# Side-chain swaps in a nanobody against a GreA/GreB family elongation factor

The target is a GreA/GreB family elongation factor from Comamonadaceae.

Target sequence: MASLSYAERTLTQLDVARLSRRLPNDKSSPLVDWLDEATVVEATQVPDDLITMNSLFMVEDLQSGETKNIKICYPESADPAHGNISVLSPVGASFLGRRVGETVVWRSPQGKEHSALVKQVLFQPEACGDYAL

Starting nanobody, numbered sequentially rather than by an antibody scheme: EVQLVESGGGVVQPGGSLRLSCAASGSILGISVYAWYRQAPGKQRELVALIPNEDFADSADSVKGRFTISRVNAKDTVYLQMNSLRPEDTALYYCYMTVIEGGRNLRYWGQGTLVTVSS

The predicted pose of the binder on its target:
């Protein structure tokens, strides 16, 4: 591999504010590792292919080739059996702020590496003027 | 260009049911995702239900178990079955659709259909 570049995250100002109020004081979520370094944009200026809070998007698991839909949500709305993934989880924290075409890599709590390609953003609240979440 | 036309709104008593329909007309070339939004007087518009395909549906917590979204792709039509209606469900209900076509996200709103829940 010639070089590795750290993929930059892009978040809306509203999402940063809301997440900052929700972050626990512990280090149980990978989100705390990068949130302060994200590029911040106004919710009205969000690109159509950005994964924001409460976005629904399609991914392709790079090992199996299987596609699935994921919605990133706050912990109290999580329902992993139906694809509603907490933003505080390793999976949720790995996808938030990524864009279509990016390969996302994360590690399970057991240390196993997982990867997926972001295929499409199917629904983004900001795209329809929904900033209330 | 696509147009969305809602129907099925009306006045109903608490505990009653209504079925909203939204027919999409025009050429839909790509992946389509439908949603229902509602706006009560003096409140912001809120998401009610979302359906990216015939096999997956998600509803807002406030209506979960009472409202069911479905779609029939052959008719380009989405439905909202609303059961056990309450006065707080009174709102203007909007159909929303996004279409992913040739790498572009196209967005469409209907004109809304009014649901009034009162005795």
């Amino acid at each position: 591999m010639a070089s590795l570049s750290y993929a930059e995250r892009t978040l809306t100002q509203l999402d940063v504010a809301r997440l900052s109020r929700r972050l626990p004081n512990d280090k149980s979520s990978p989100l705390v590792d990068w949130l302060d370094e994200a590029t911040v944009v106004e919710a009205t200026q969000v690109p159509d292919d950005l994964i924001t809070m409460n976005s629904l998007f399609m991914v392709e698991d790079l090992q199996s080739g299987e596609t699935k839909n994921i919605k990133i949500c706050y912990p109290e709305s999580a329902d992993p059996a139906h694809g509603n993934i907490s933003v505080l989880s390793p999976v949720g924290a790995s996808f938030l702020g990524r864009r279509v075409g990016e390969t996302v890599v994360w590690r399970s709590p057991q240390g196993k590496e997982h990867s997926a390609l972001v295929k499409q953003v199917l629904f983004q609240p900001e795209a329809c003027g929904d900033y209330a979440l | 260009e696509v147009q969305l036309v809602e129907s099925g709104g009306g006045v109903v008593q608490p505990g009653g049911s209504l079925r909203l329909s939204c027919a999409a007309s025009g050429s839909i070339l790509g992946i389509s995702v439908y949603a229902w939004y509602r706006q009560a007087p003096g409140k912001q518009r809120e998401l009610v239900a979302l359906i990216p395909n015939e096999d997956f549906a998600d509803s807002a917590d406030s209506v979960k178990g009472r409202f069911t979204i479905s779609r029939v792709n052959a008719k380009d039509t989405v439905y909202l079955q609303m059961n056990s209606l309450r006065p707080e469900d009174t709102a203007l209900y909007y159909c929303y659709m996004t279409v992913i076509e040739g790498g572009r996200n196209l967005r469409y709103w209907g004109q809304g259909t009014l649901v009034t829940v009162s005795s």

Every structure here is computer-generated, and every effect on binding is predicted from those structures, not measured.

## 1. Aspartate 58 to glutamate

We begin with aspartate 58 to glutamate, in CDR2: predicted binding worsens sharply. The binder's Asp58 forms a salt bridge with target Lys71, whereas the candidate has no reliably modelled binding arrangement. Glutamate keeps the charge, so its extra length and flexibility may be the problem.

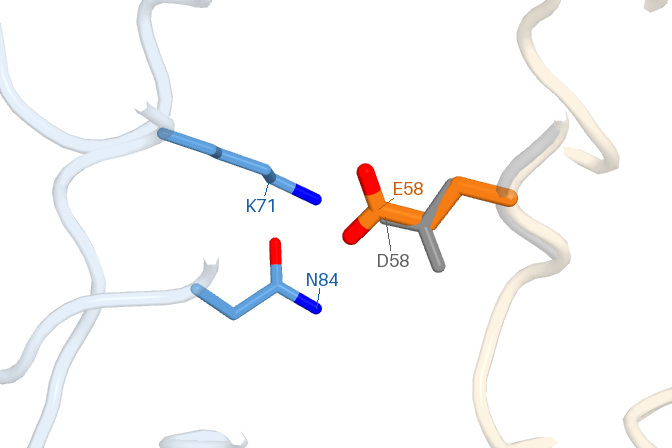
Aspartate 58 to glutamate, overlaid on the earlier pose near target Lys71 and Asn84, with the old side chain gray, the new one orange and target residues blue. These views use one predicted model apiece and draw its polar contacts as dashes; the text follows the consensus of the predictions, so the two can differ.

## 2. Phenylalanine 56 to methionine

Were the binder to take on phenylalanine 56 to methionine, the expected result would be improved binding. In CDR2, the phenylalanine rests against target Leu56, while the methionine meets target Asn69 instead. A flexible hydrophobic chain may follow this edge of the target's sheet better than a rigid ring. This candidate becomes the running best.

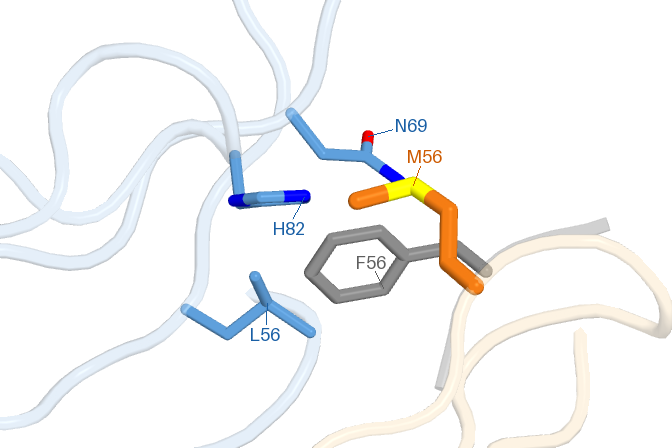
Phenylalanine 56 to methionine, with target Leu56, Asn69 and His82.

## 3. Leucine 50 to tyrosine

Taken on its own, leucine 50 to tyrosine appears to strongly disfavor predicted binding. Leu50, in CDR2, lies against target Phe123; with tyrosine, the binder's placement becomes uncertain. A larger ring with a polar tip may fit this hydrophobic contact poorly.

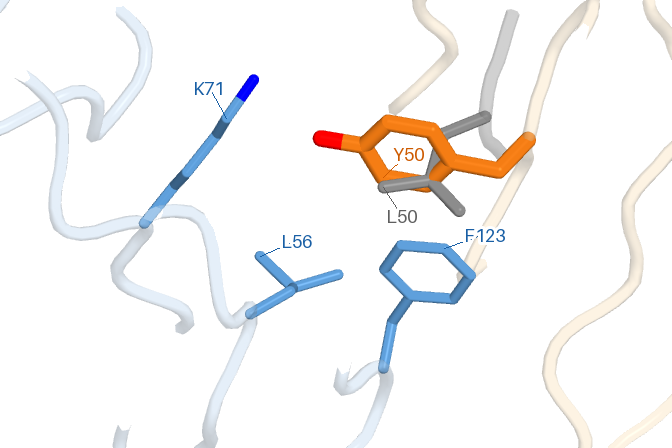
Leucine 50 to tyrosine, with target Leu56, Lys71 and Phe123.

## 4. Alanine 35 to serine and isoleucine 100 to phenylalanine

Relative to the running best, alanine 35 to serine with isoleucine 100 to phenylalanine is predicted to bind far worse. The binder's Ala35 (CDR1) only grazes target Phe123, and its Ile100 (CDR3) sits against target Gln120 and Leu122. No trustworthy complex emerges after the swaps. Either added polarity or added bulk could be responsible.

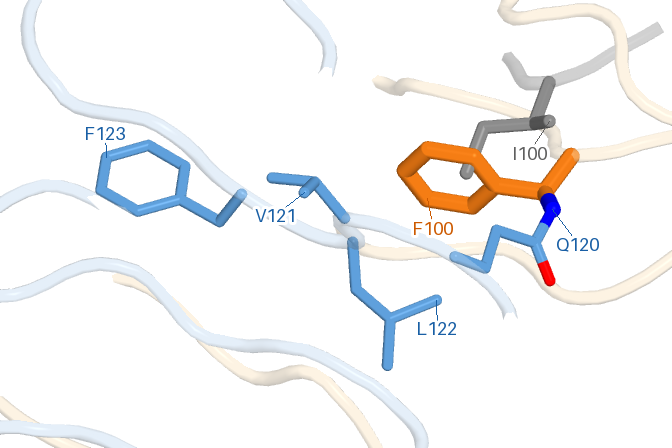
Isoleucine 100 to phenylalanine, with target Gln120, Val121, Leu122 and Phe123.

## 5. Leucine 50 to threonine

Versus the running best, leucine 50 to threonine binds far worse in the prediction. Leucine's contact with target Phe123 again gives way to an uncertain arrangement. Since both a larger and a smaller hydroxyl-bearing residue fare badly, the position seems to need a nonpolar side chain of about leucine's size.

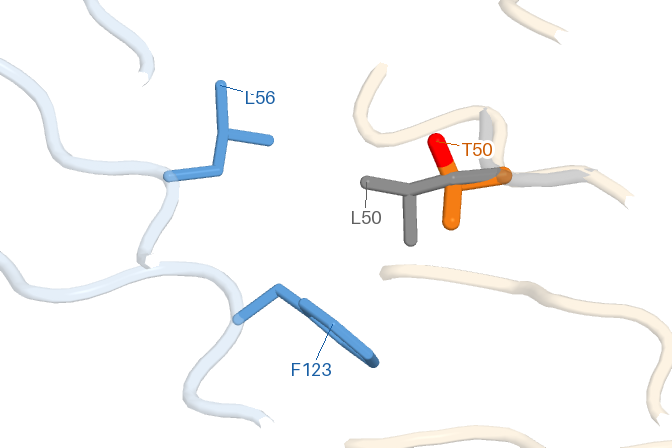
Leucine 50 to threonine, overlaid on the earlier pose beside target Leu56 and Phe123.

## 6. Isoleucine 31 to tyrosine

The isoleucine 31 to tyrosine swap greatly reduces predicted affinity. Ile31, in CDR1, only brushes target Gln120 and Leu122, yet the candidate cannot be positioned with confidence. Such light contacts do not explain the loss, though a bulky ring might disturb the loop.

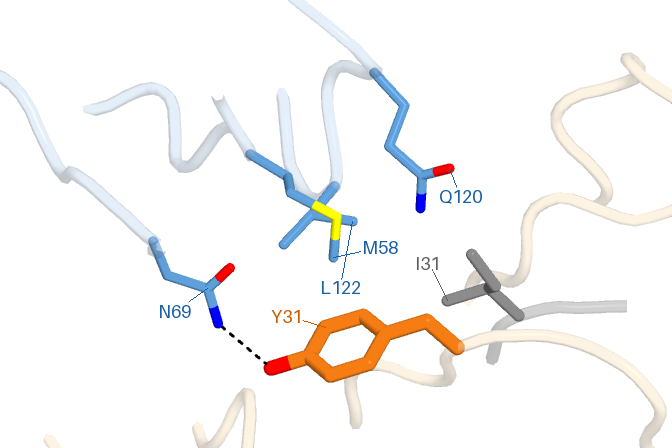
Isoleucine 31 to tyrosine, with target Met58, Asn69, Gln120 and Leu122.

## 7. Valine 33 to tyrosine and asparagine 53 to threonine

Next come valine 33 to tyrosine and asparagine 53 to threonine: predicted binding falls steeply. The binder's Val33 (CDR1) presses against target Leu122, while its Asn53 (CDR2) scarcely reaches target Asn69. The candidate finds no dependable fit. Tyrosine may suit valine's small hydrophobic niche poorly, but the swaps cannot be judged separately.

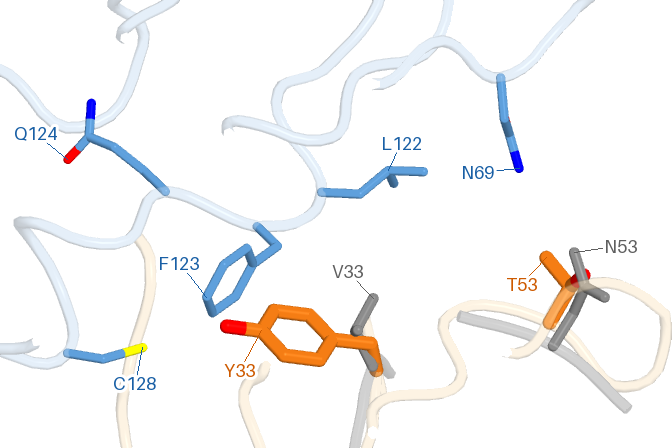
Valine 33 to tyrosine and asparagine 53 to threonine, with target Asn69, Leu122, Phe123, Gln124 and Cys128.

## 8. Arginine 107 to valine

Were the binder to take on arginine 107 to valine, a large loss of binding would be expected. Arg107, in CDR3, makes a salt bridge with target Asp48 and leans on target Ala127. Valine offers neither the charge nor the reach, which plausibly explains why no convincing complex is modelled.

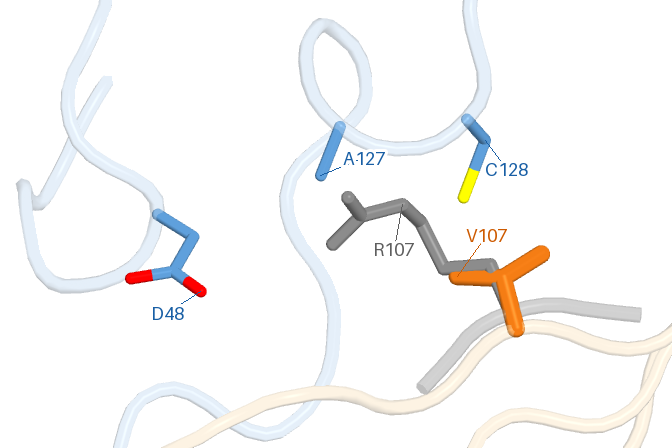
Arginine 107 to valine, with target Asp48, Ala127 and Cys128.

## 9. Valine 33 to serine and isoleucine 100 to glutamine

Taken together, valine 33 to serine and isoleucine 100 to glutamine appear to strongly disfavor predicted binding. Both original side chains contact target Leu122, and Ile100 also meets target Gln120; the candidate's placement is unresolved. Making both residues polar probably deprives Leu122 of hydrophobic cover, although neither swap is isolated.

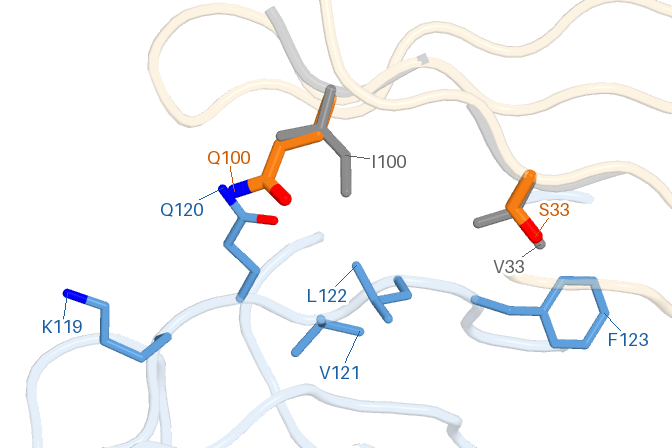
Isoleucine 100 to glutamine and valine 33 to serine, overlaid on the earlier pose along target Lys119 to Phe123.

## 10. Isoleucine 100 to valine and asparagine 105 to valine

Relative to the running best, isoleucine 100 to valine with asparagine 105 to valine is predicted to bind better. In CDR3, Val100 keeps the contact with target Gln120 but lets go of Leu122. Position 105 leaves target Asp48 and now only skims Val121. Elsewhere, hydrogen bonds appear from binder Asp58 to target Asn84 and from binder Thr98 to the backbone of target Leu122.

Compact side chains may let the binder settle differently, though neither swap can claim the gain alone. Both are carried forward.

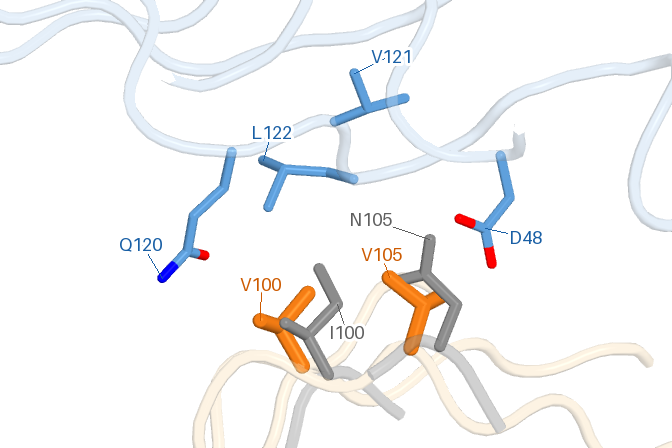
Isoleucine 100 to valine and asparagine 105 to valine, with target Asp48, Gln120, Val121 and Leu122.

## 11. Tyrosine 96 to methionine

Versus the running best, tyrosine 96 to methionine is computed to bind far worse. Either residue at this CDR3 position touches target Phe123 and Cys128, so the visible damage lies elsewhere. Binder Val33 loses target Leu122, and framework Tyr37 loses both its contact with target Cys128 and its hydrogen bond to Asp130. The rigid ring may hold the surrounding interface in register.

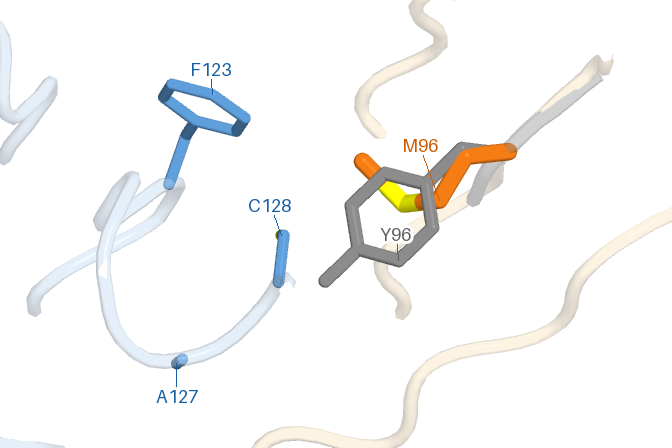
Tyrosine 96 to methionine, with target Phe123, Ala127 and Cys128.

## 12. Proline 52 to leucine

The proline 52 to leucine swap enhances predicted affinity. In CDR2, proline touches target Leu56, while leucine also reaches Asn69 and Leu122. Binder Ile31 now rests on target Leu122, Met56 gains target Leu56, and Val33 trades target Leu56 for Phe123.

Hydrogen bonds from binder Asp58 to target Asn84 and from binder Asp61 to target Ser77 disappear. Fuller hydrophobic packing across the sheet apparently outweighs them, and this candidate becomes the running best.

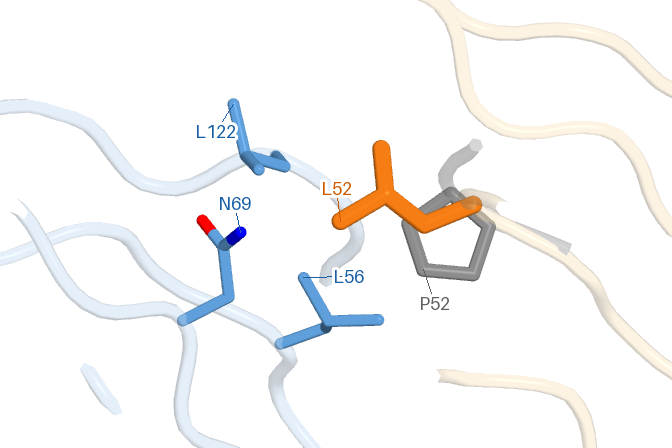
Proline 52 to leucine, with target Leu56, Asn69 and Leu122.

## 13. Threonine 98 to arginine

Now consider threonine 98 to arginine, in CDR3: predicted binding worsens greatly. Threonine hydrogen-bonds to the backbone of target Leu122. Arginine does too, while also bonding to the backbones of Asp48 and Val121 and lying against Leu122 and Phe123. Binder Leu47 gains target Phe123, and binder Val105 gains target Asp48.

However, binder Tyr37 loses its hydrogen bond to target Asp130. That loss, or the cost of burying a bulky charged group, may outweigh the additions. More contacts need not mean a better interface.

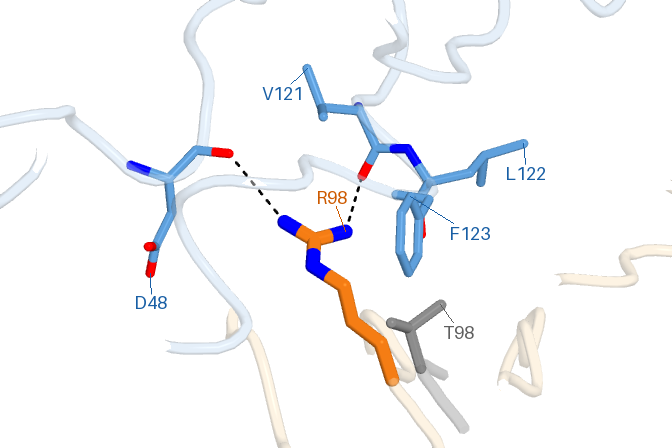
Threonine 98 to arginine, with target Asp48, Val121, Leu122 and Phe123.

## 14. Aspartate 55 to glycine

Were the binder to take on aspartate 55 to glycine, predicted binding would drop heavily. Asp55 makes only glancing contact with target His82, yet the candidate has no well-defined position on the target. The contacts offer little explanation; glycine may make CDR2 too flexible.

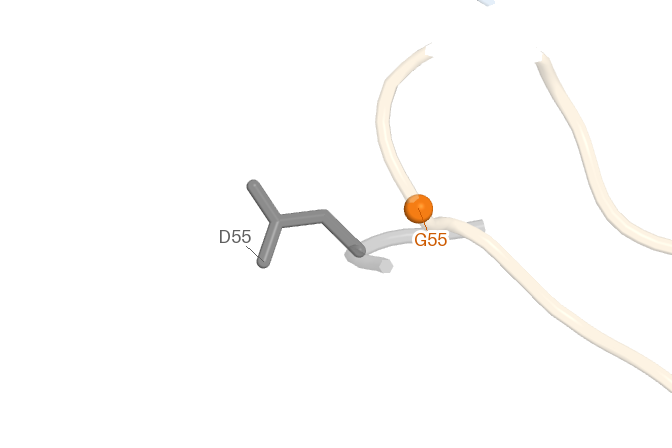
Aspartate 55 to glycine, overlaid on the earlier pose, with no target residue near enough to draw.

## 15. Aspartate 58 to histidine

Taken on its own, aspartate 58 to histidine appears roughly neutral for predicted binding. The salt bridge to target Lys71 gives way to a ring resting against Lys71 and Asn84. Given glutamate's poor showing on the starting design, fit may matter more here than negative charge. The running best keeps its aspartate.

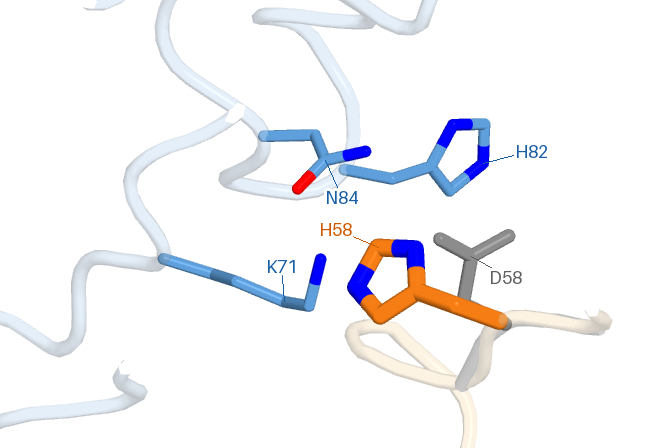
Aspartate 58 to histidine, with target Lys71, His82 and Asn84.

## 16. Methionine 56 to alanine and threonine 98 to isoleucine

Relative to the running best, methionine 56 to alanine with threonine 98 to isoleucine is predicted to bind far worse. The binder's Met56 spans target Leu56, Asn69, Ile70 and Gly83, and its Thr98 hydrogen-bonds to the backbone of target Leu122. Alanine lacks the reach and isoleucine lacks the hydroxyl. Either could explain why the modelled complex becomes unreliable.

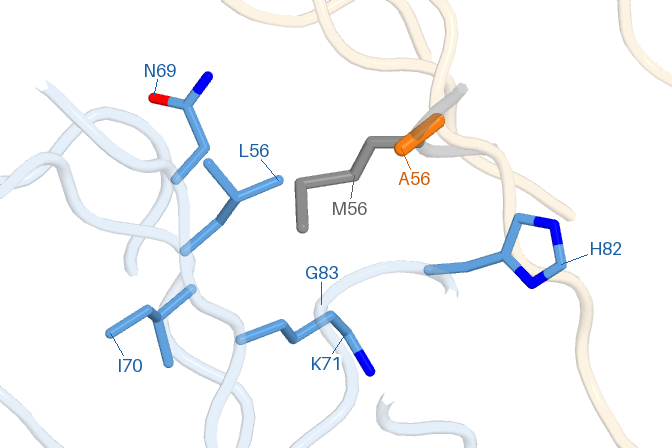
Methionine 56 to alanine, overlaid on the earlier pose among target Leu56, Asn69, Ile70, Lys71, His82 and Gly83.

## The best design and what the target wants

Candidate 12 is the best overall, carrying proline 52 to leucine, phenylalanine 56 to methionine, isoleucine 100 to valine and asparagine 105 to valine. It has a confidently modelled interface and is predicted to bind far better than the start.

Final sequence: EVQLVESGGGVVQPGGSLRLSCAASGSILGISVYAWYRQAPGKQRELVALILNEDMADSADSVKGRFTISRVNAKDTVYLQMNSLRPEDTALYYCYMTVVEGGRVLRYWGQGTLVTVSS

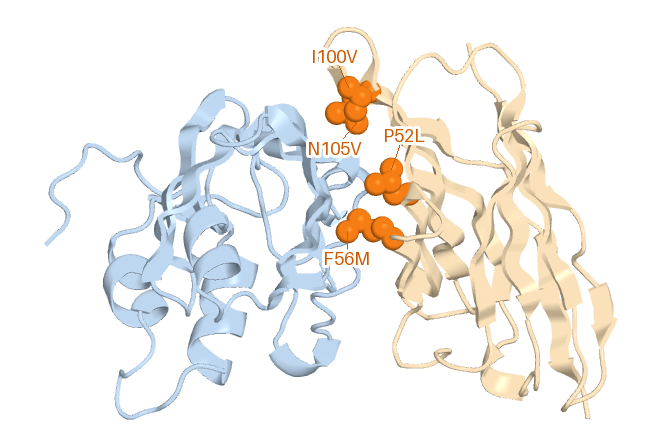
The final complex, with the target pale blue, the binder pale orange and side chains that differ from the start as orange spheres.

The predictions favor aliphatic cover for the target's strands around Leu56, Leu122 and Phe123, supplied by binder Ile31, Val33, Leu52 and a flexible Met56. They also favor leucine at binder position 50, which ends up against target Lys71. In CDR3, they prefer valines at 100 and 105, tested as a pair, and a small hydrogen-bonding threonine at 98.

Near the target's C-terminus, the favored arrangement has binder Tyr96 against Phe123 and Cys128, with framework Trp109 and Tyr37 also meeting Cys128 and Tyr37 bonding to Asp130. Binder Arg107 supplies a long, positive partner for target Asp48, while either aspartate or histidine at binder position 58 suits target Lys71.

The predictions argue against tyrosine at binder positions 31 and 50, threonine at 50, glycine at 55, glutamate at 58, methionine at 96, arginine at 98 and valine at 107. Aromatic or polar replacements at 33 and 100 also look unpromising, though that evidence comes only from paired swaps.